# A nanobody against 6-carboxy-5,6,7,8-tetrahydropterin synthase

Target, bacterial 6-carboxy-5,6,7,8-tetrahydropterin synthase: MENTMYELMVRSNFAAAHQLREIGGSCEQLHGHTWKVEVFLQGEELEEKGILMDFRKVRSIVKKRIDKLDHHYLNDVLEGMNPTTENLARYLFEKLQESICSEGAKLSKIRVWESDDACVSYEKPYLVSGISYLEKKKKKKKA

Starting nanobody, numbered sequentially along the chain: EVQLVESGGGVVQPGGSLRLSCVASRITFSSVWMAWYRQTPGNQRDWLATIDSAFNTGYADSVKGRFTVSRDNAKNTVYLQMNSLRPEDTALYYCRDPINEYWGQGTLVTVSS

The two are predicted to dock like this:
């Protein structure tokens, strides 16, 4: 029997302003974007109902985080780091990872679109050392 | 399980300097962001400075040019060098992991004659 890997993606967007500092020139002007965020989960095992994770639950987790960005000034949200698309992608990955992990799935990638044709993806290597994600899921289910 | 421990606070005269340290444990320090905040009684914590894993820094306007944040990943330590201190800088100073939302317990800085 071959192992399979499922990948689940949900998309969300938000409108927020940012200001890119230390780039020089007129680049320091405040401006806004509609940001598109794609959140990717991976897993090899399905739950009893044959799903990796309920889309509604995934959307709820993502929406809860995205709402903290929507209509905000990203410079404040990122606590002083320059709100580049790269830093935003990493920020979202780090913020969502614990929430996703506590529900028994692995967050694999965050993709952030700055425009219709330009994006940055942030991806962390999947490490199965100690099977920490699976152990948390098993303890949660048995509890 | 992350612990952040600040040190280096104390009493200093106006115009003086102090260097704060924050040692982090149980964290992959080289891959995280670290920030400094301060708080006066009755007020919210104010953001001061942040340093990311690539050593990029950001500063609040109120401290830019006087305060410098740095990190030593081999020692799991972030520093805040504070120069030209004023009585208004008197506060409890915290280090923070903004991503995992952990706070240290704080170190007191008093600037007075």
């Amino acid at each position: 029997m071959e192992n399979t890997m499922y990948e689940l993606m949900v998309r969300s967007n938000f409108a927020a302003a940012h200001q890119l500092r230390e780039i020089g020139g007129s680049c320091e002007q405040l401006h806004g974007h509609t940001w598109k965020v794609e959140v990717f989960l991976q897993g090899e095992e399905l739950e009893e109902k044959g799903i990796l994770m309920d889309f509604r639950k995934v959307r709820s987790i993502v929406k809860k985080r995205i709402d903290k960005l929507d209509h905000h000034y990203l410079n404040d949200v990122l606590e002083g780091m320059n709100p580049t698309t790269e830093n935003l992608a990493r920020y979202l990955f780090e913020k969502l990872q614990e929430s996703i992990c506590s529900e028994g799935a692995k967050l694999s990638k965050i993709r952030v679109w700055e425009s219709d044709d330009a994006c940055v993806s942030y991806e962390k290597p999947y490490l199965v050392s100690g099977i920490s994600y699976l152990e948390k899921k098993k303890k949660k289910k048995k509890a | 399980e992350v612990q952040l421990v600040e040190s280096g606070g104390g009493v200093v005269q106006p115009g003086g300097s102090l260097r704060l340290s924050c040692v982090a444990s149980r964290i992959t320090f080289s891959s995280v962001w670290m920030a400094w905040y301060r708080q006066t009684p009755g007020n919210q914590r104010d953001w001061l400075a942040t340093i990311d894993s690539a050593f990029n820094t950001g500063y609040a306007d109120s401290v830019k040019g006087r305060f410098t944040v740095s990190r030593d990943n081999a020692k799991n330590t972030v520093y805040l060098q504070m120069n030209s201190l004023r009585p208004e800088d008197t506060a409890l100073y915290y280090c923070r992991d903004p991503i995992n939302e952990y706070w240290g317990q704080g170190t007191l800085v008093t600037v007075s004659s």

All structures and outcomes here are computed predictions, and none has been measured in a lab.

## Binder contacts around target Glu79 and Gly80

If R96H is introduced into the binder, predicted binding weakens sharply against the starting design, which remains the reference. Binder Arg96, in CDR3, lies against target Glu79 and forms a salt bridge with it. Histidine is shorter and mostly uncharged, so it probably cannot keep that pairing. The mutant has no reliable placement on the target.

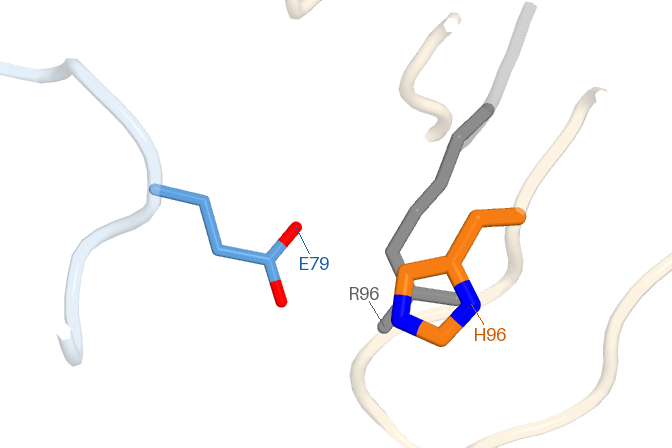
R96H beside target Glu79, with the old side chain in gray, the new one in orange and the target in blue. Dashes in these pictures mark polar contacts in a single prediction; only those that persist from model to model count as bonds in the text.

Modeling suggests that, upon G58L, the binder loses affinity. Binder Gly58, in CDR2, only grazes target Gly80. A leucine may be hard to accommodate in this binding orientation, but the mutant's placement is too uncertain to show a cause. The reference stands.

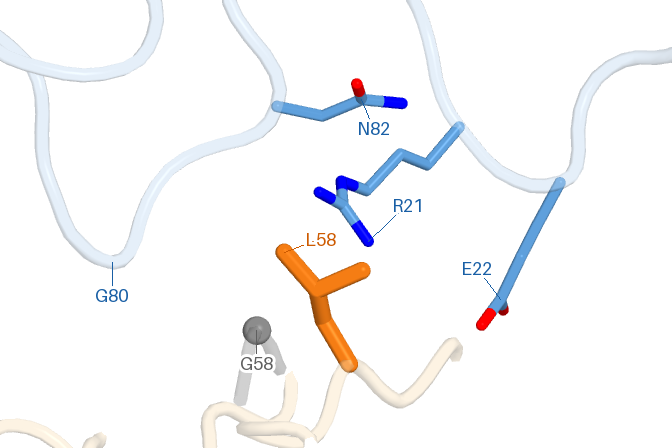
G58L with target Arg21, Glu22, Gly80 and Asn82.

## CDR2 and CDR3 against the target's charged residues

Predicted binding with S53I, R96K and I99G worsens greatly. In the reference, binder Ser53 hydrogen-bonds to target Arg90, binder Arg96 pairs with target Glu79, and binder Ile99 rests on target Tyr91 and Glu94. The substitutions remove a hydroxyl, reshape a positive charge and delete a hydrophobic side chain. No convincing complex forms, and the individual effects cannot be separated.

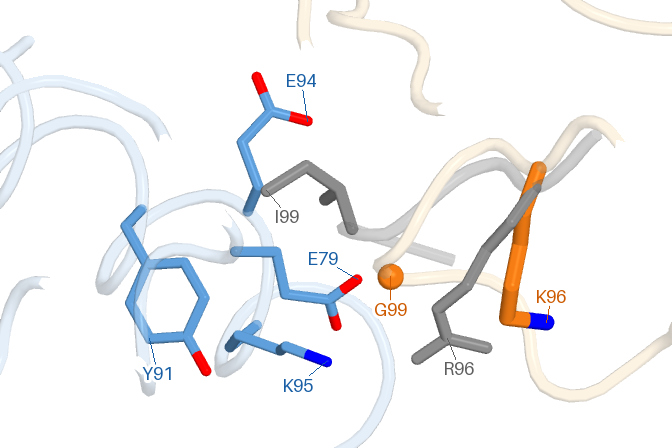
I99G and R96K laid onto the reference pose, with target Glu79, Tyr91, Glu94 and Lys95.

With I51M, N56S and E101R, the binder's modeled hold loosens severely, leaving no dependable pose. Binder Ile51 and Asn56 only brush target Met81, whereas binder Glu101 forms salt bridges with target Arg65 and Lys95. Turning that attraction into repulsion is the likeliest cause, though this mutant does not isolate it.

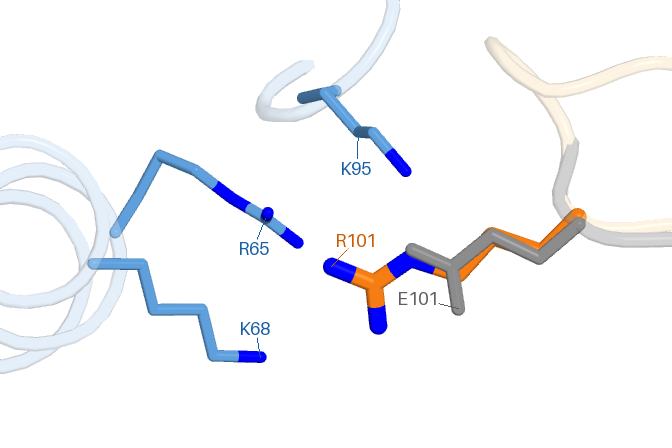
E101R laid onto the reference pose, with target Arg65, Lys68 and Lys95.

Following S53F, the target is predicted to be bound better than by the reference. Binder Ser53's hydrogen bond to target Arg90 gives way to a ring packed against the same residue, plausibly helpful because aromatic faces suit arginine's flat, charged end. Binder Trp33 also gains a hydrogen bond to the backbone of target Leu78, while binder Arg96 loses its packing against target Glu79. This mutant becomes the reference.

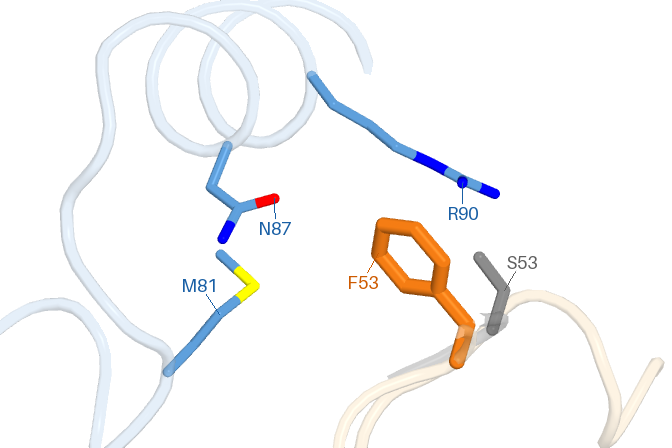
S53F with target Met81, Asn87 and Arg90.

## The target surface from Leu78 to Met81

If F29S, G58L and P98W are introduced together, predicted binding improves, and the binder shifts on the target. Binder Pro98 contacts only target Glu79, but the broad Trp98 covers target Leu78, Glu79, Gly80, Met81 and Tyr91 and hydrogen-bonds to the Glu79 backbone. Binder Leu58 settles against target Arg21, Met81 and Asn82, where glycine made little contact. Binder Ser29 makes a backbone hydrogen bond to target Arg90, whereas Phe29 had no steady partner.

Elsewhere in CDR1, binder Val32 and Trp33 gain packing against target Arg90, and binder Ser31 loses its hydrogen bond to it. Trp33 also leaves target Leu78 for target Asn87. No single substitution can take the credit, and since G58L alone was harmful, its fit probably depends on the changed surroundings. All three pass into the new reference.

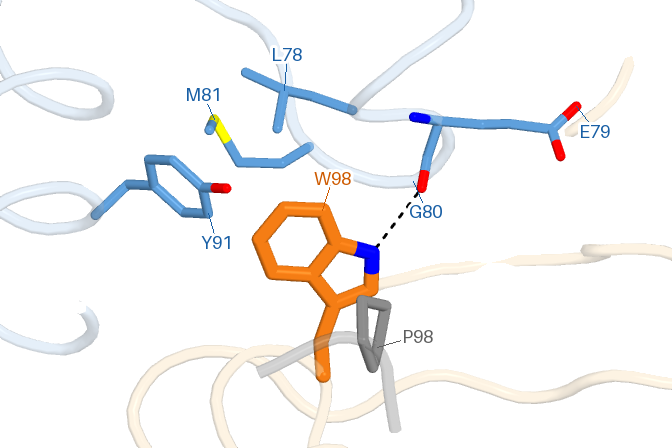
P98W with target Leu78, Glu79, Gly80, Met81 and Tyr91.

Computed binding with T50A worsens greatly. Binder Thr50, in CDR2, sits against target Gly80 and hydrogen-bonds to its backbone. Alanine lacks the hydroxyl and fills less space, which may be why the mutant finds no clear placement.

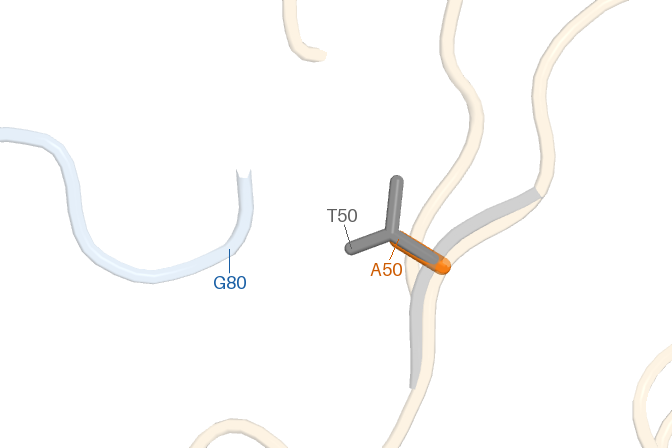
T50A laid onto the reference pose, with target Gly80.

## CDR3 and the target helix around Lys95

With E101M, the predicted hold on the target loosens sharply, and the pose becomes uncertain. Binder Glu101 forms a salt bridge with target Lys95. Methionine offers similar reach without a charge, suggesting that the carboxylate is what matters here.

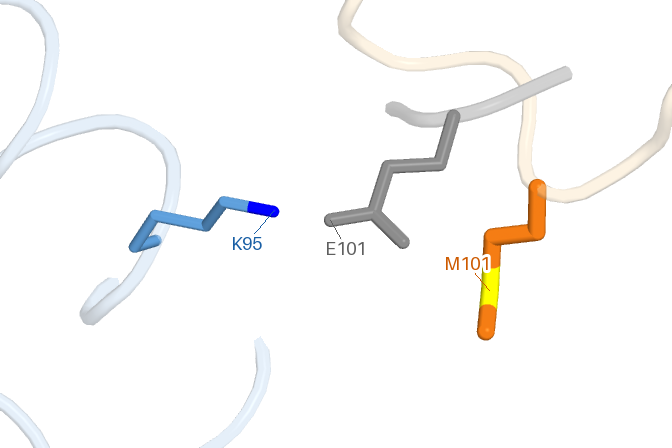
E101M laid onto the reference pose, with target Lys95.

Following S30G, Y59G and I99N, the target is expected to be bound far worse than by the reference. Binder Ser30 and Tyr59 only skim target Glu94 and Arg21, respectively. Binder Ile99 lies against target Tyr91, Glu94 and Lys95, with a backbone hydrogen bond to that lysine. A polar asparagine could spoil this packing, and the glycines could make the loops floppier, but there is no trustworthy pose to distinguish these explanations.

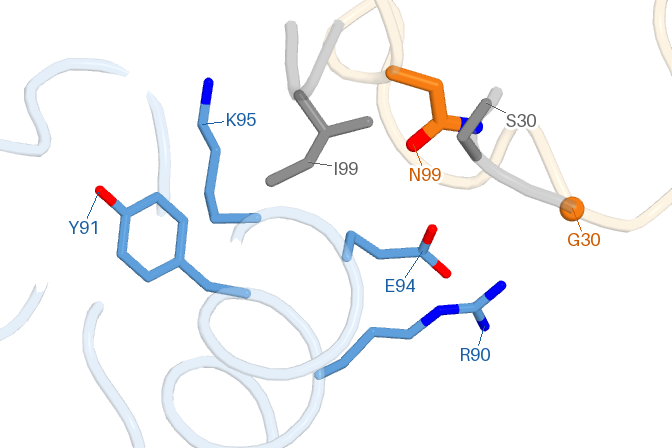
I99N and S30G laid onto the reference pose, with target Arg90, Tyr91, Glu94 and Lys95.

If T50G, I99D and E101Q are introduced, modeled binding weakens drastically and no settled complex emerges. The binder gives up the hydroxyl that meets target Gly80, the hydrophobic side chain on target Tyr91 and the charge paired with target Lys95. Binder Asp99 may also repel target Glu94. Any of these could contribute.

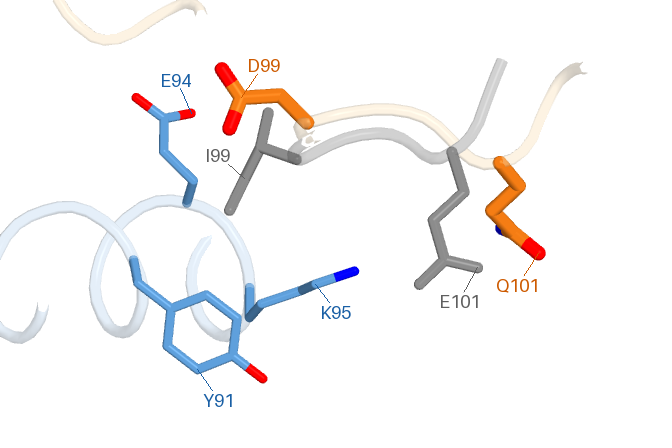
I99D and E101Q laid onto the reference pose, with target Tyr91, Glu94 and Lys95.

## Binder aromatics around target Met81 and Arg90

Modeling suggests that, upon S29F, F55L and W98L, the binder loses affinity. Binder Leu98 keeps target Gly80 and Met81 but loses Leu78, Glu79 and Tyr91. Binder position 29 loses its hydrogen bond to target Arg90, and binder position 55 has no steady contact either way. Binder Ser31 and Phe53 regain target Arg90 as binder Val32 leaves it, and binder Tyr37 hydrogen-bonds to target Glu79. These gains apparently fall short, perhaps because leucine covers less surface than tryptophan.

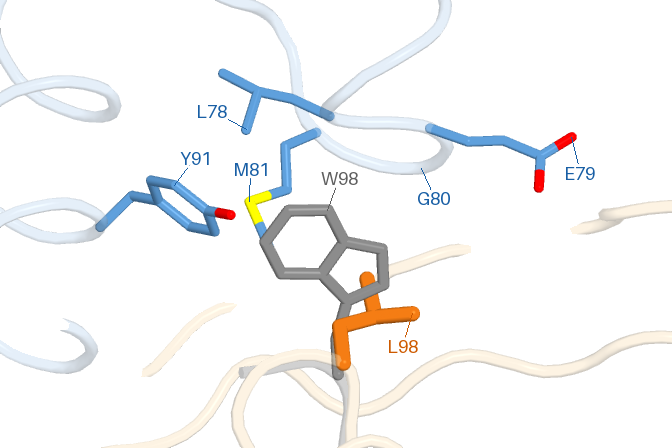
W98L with target Leu78, Glu79, Gly80, Met81 and Tyr91.

Predicted binding with W33N worsens severely. Binder Trp33 spreads across target Met81, Asn87 and Arg90. A small, polar asparagine probably cannot replace that broad ring, and the mutant cannot be placed with confidence.

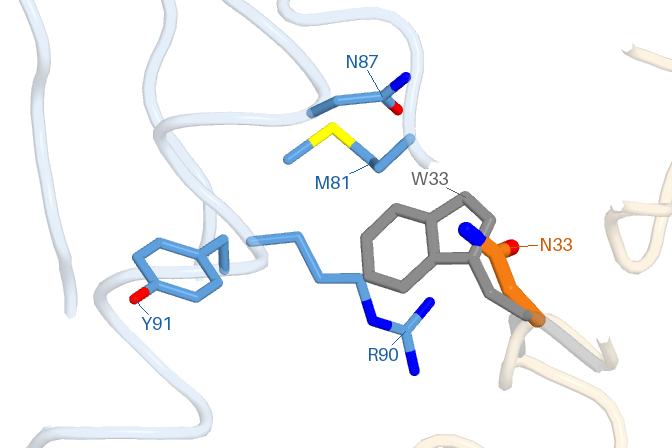
W33N laid onto the reference pose, with target Met81, Asn87, Arg90 and Tyr91.

With F53D, the binder's modeled hold tightens. In the shifted pose, binder Phe53 has no lasting target contact, while Asp53 forms a salt bridge with target Arg90. Exchanging an idle ring for a complementary charge likely explains the gain, so a position can be worth revisiting once the pose moves. This mutant becomes the reference.

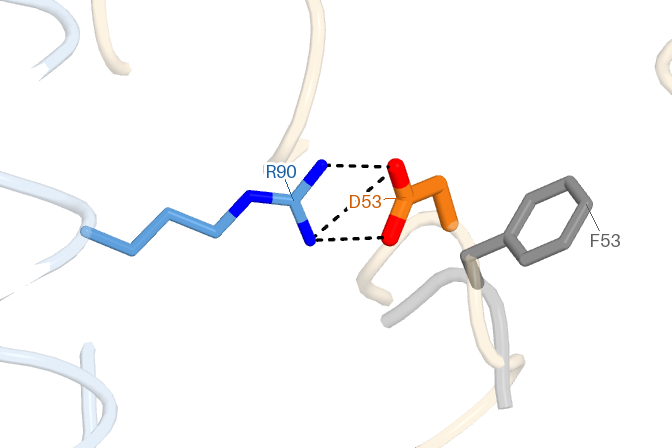
F53D with target Arg90.

## Binder packing around target Tyr91

Following V32I, Y59F and W98F, the target is predicted to be bound worse than by the reference. Binder Ile32 keeps valine's contacts with target Arg90 and Glu94, and binder position 59 has no steady partner before or after. Binder Phe98 retains most of tryptophan's packing but loses target Gly80 and the hydrogen bond to the target Glu79 backbone. Binder Leu58 also loses target Met81. The smaller ring, lacking an NH donor, is the likeliest cause, though it is not tested alone.

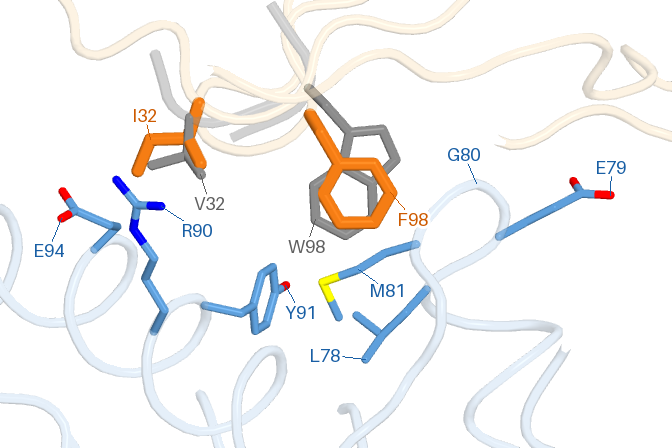
W98F and V32I with target Leu78 to Met81, Arg90, Tyr91 and Glu94.

If W33F is introduced, predicted binding weakens. Binder Trp33 now contacts target Met81, Asn87, Arg90 and Tyr91, while phenylalanine reaches only Met81 and Asn87. Together with the larger loss for asparagine, this suggests that a ring helps but tryptophan's full size is needed to span the site.

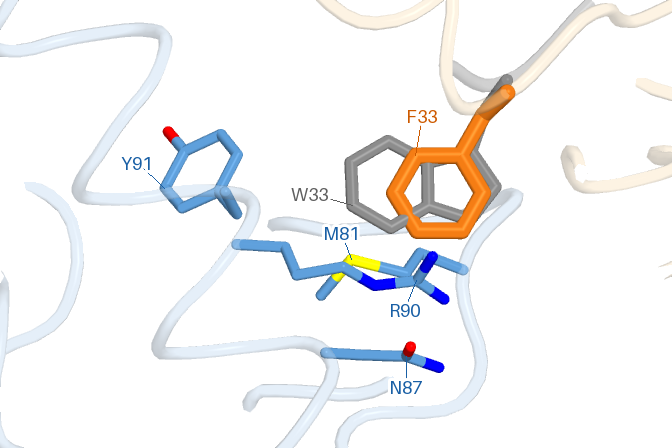
W33F with target Met81, Asn87, Arg90 and Tyr91.

Modeling suggests that, upon I99R, the binder loses much of its affinity. Binder Ile99 rests on target Tyr91 and Glu94, and its backbone hydrogen-bonds to target Lys95. Arginine could in principle pair with Glu94, yet no reliable pose results. Its length and charge may fit poorly in a packing site next to a lysine.

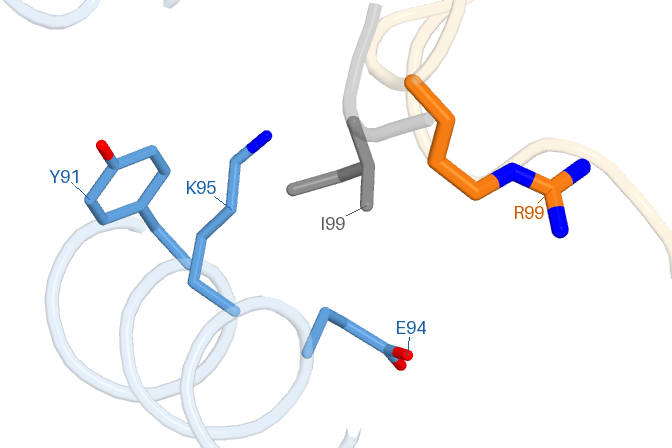
I99R laid onto the reference pose, with target Tyr91, Glu94 and Lys95.

## The whole interface

The best design is the F53D mutant, which differs from the start by F29S, S53D, G58L and P98W. Its predicted binding is far better than the starting nanobody's, with moderate confidence in the modeled interface.

Final sequence: EVQLVESGGGVVQPGGSLRLSCVASRITSSSVWMAWYRQTPGNQRDWLATIDDAFNTLYADSVKGRFTVSRDNAKNTVYLQMNSLRPEDTALYYCRDWINEYWGQGTLVTVSS

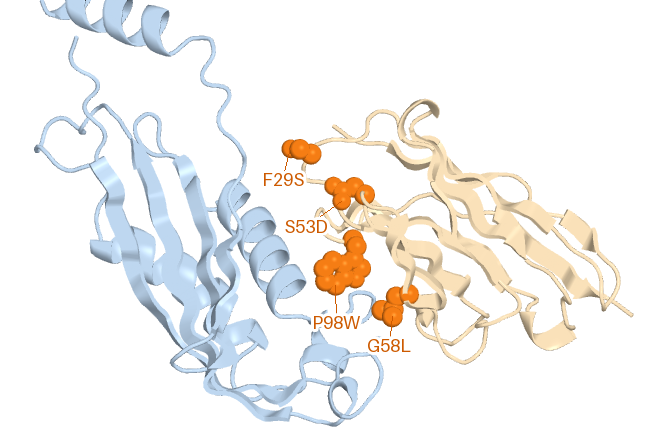
The final complex, with the target in pale blue, the binder in pale orange and side chains that differ from the start as orange spheres.

The predictions favor large aromatics at the center of the site: binder Trp98 across target Leu78 to Met81 and Tyr91, and binder Trp33 across target Met81, Asn87, Arg90 and Tyr91. Beside them, they favor binder Thr50 for a hydrogen bond to the target Gly80 backbone and the hydrophobic binder Ile99 against target Tyr91. Binder Leu58 fits against target Arg21, Met81 and Asn82, but its only gain comes alongside Trp98 and Ser29, which finally hydrogen-bonds to target Lys124.

For the target's basic helix residues, the predictions favor acids: binder Asp53 for target Arg90 and binder Glu101 for target Lys95. They disfavor shrinking either tryptophan, removing the hydroxyl at binder position 50, putting polar or charged residues at 99, and losing the negative charge at 101. In the starting pose, they also disfavor histidine in place of binder Arg96.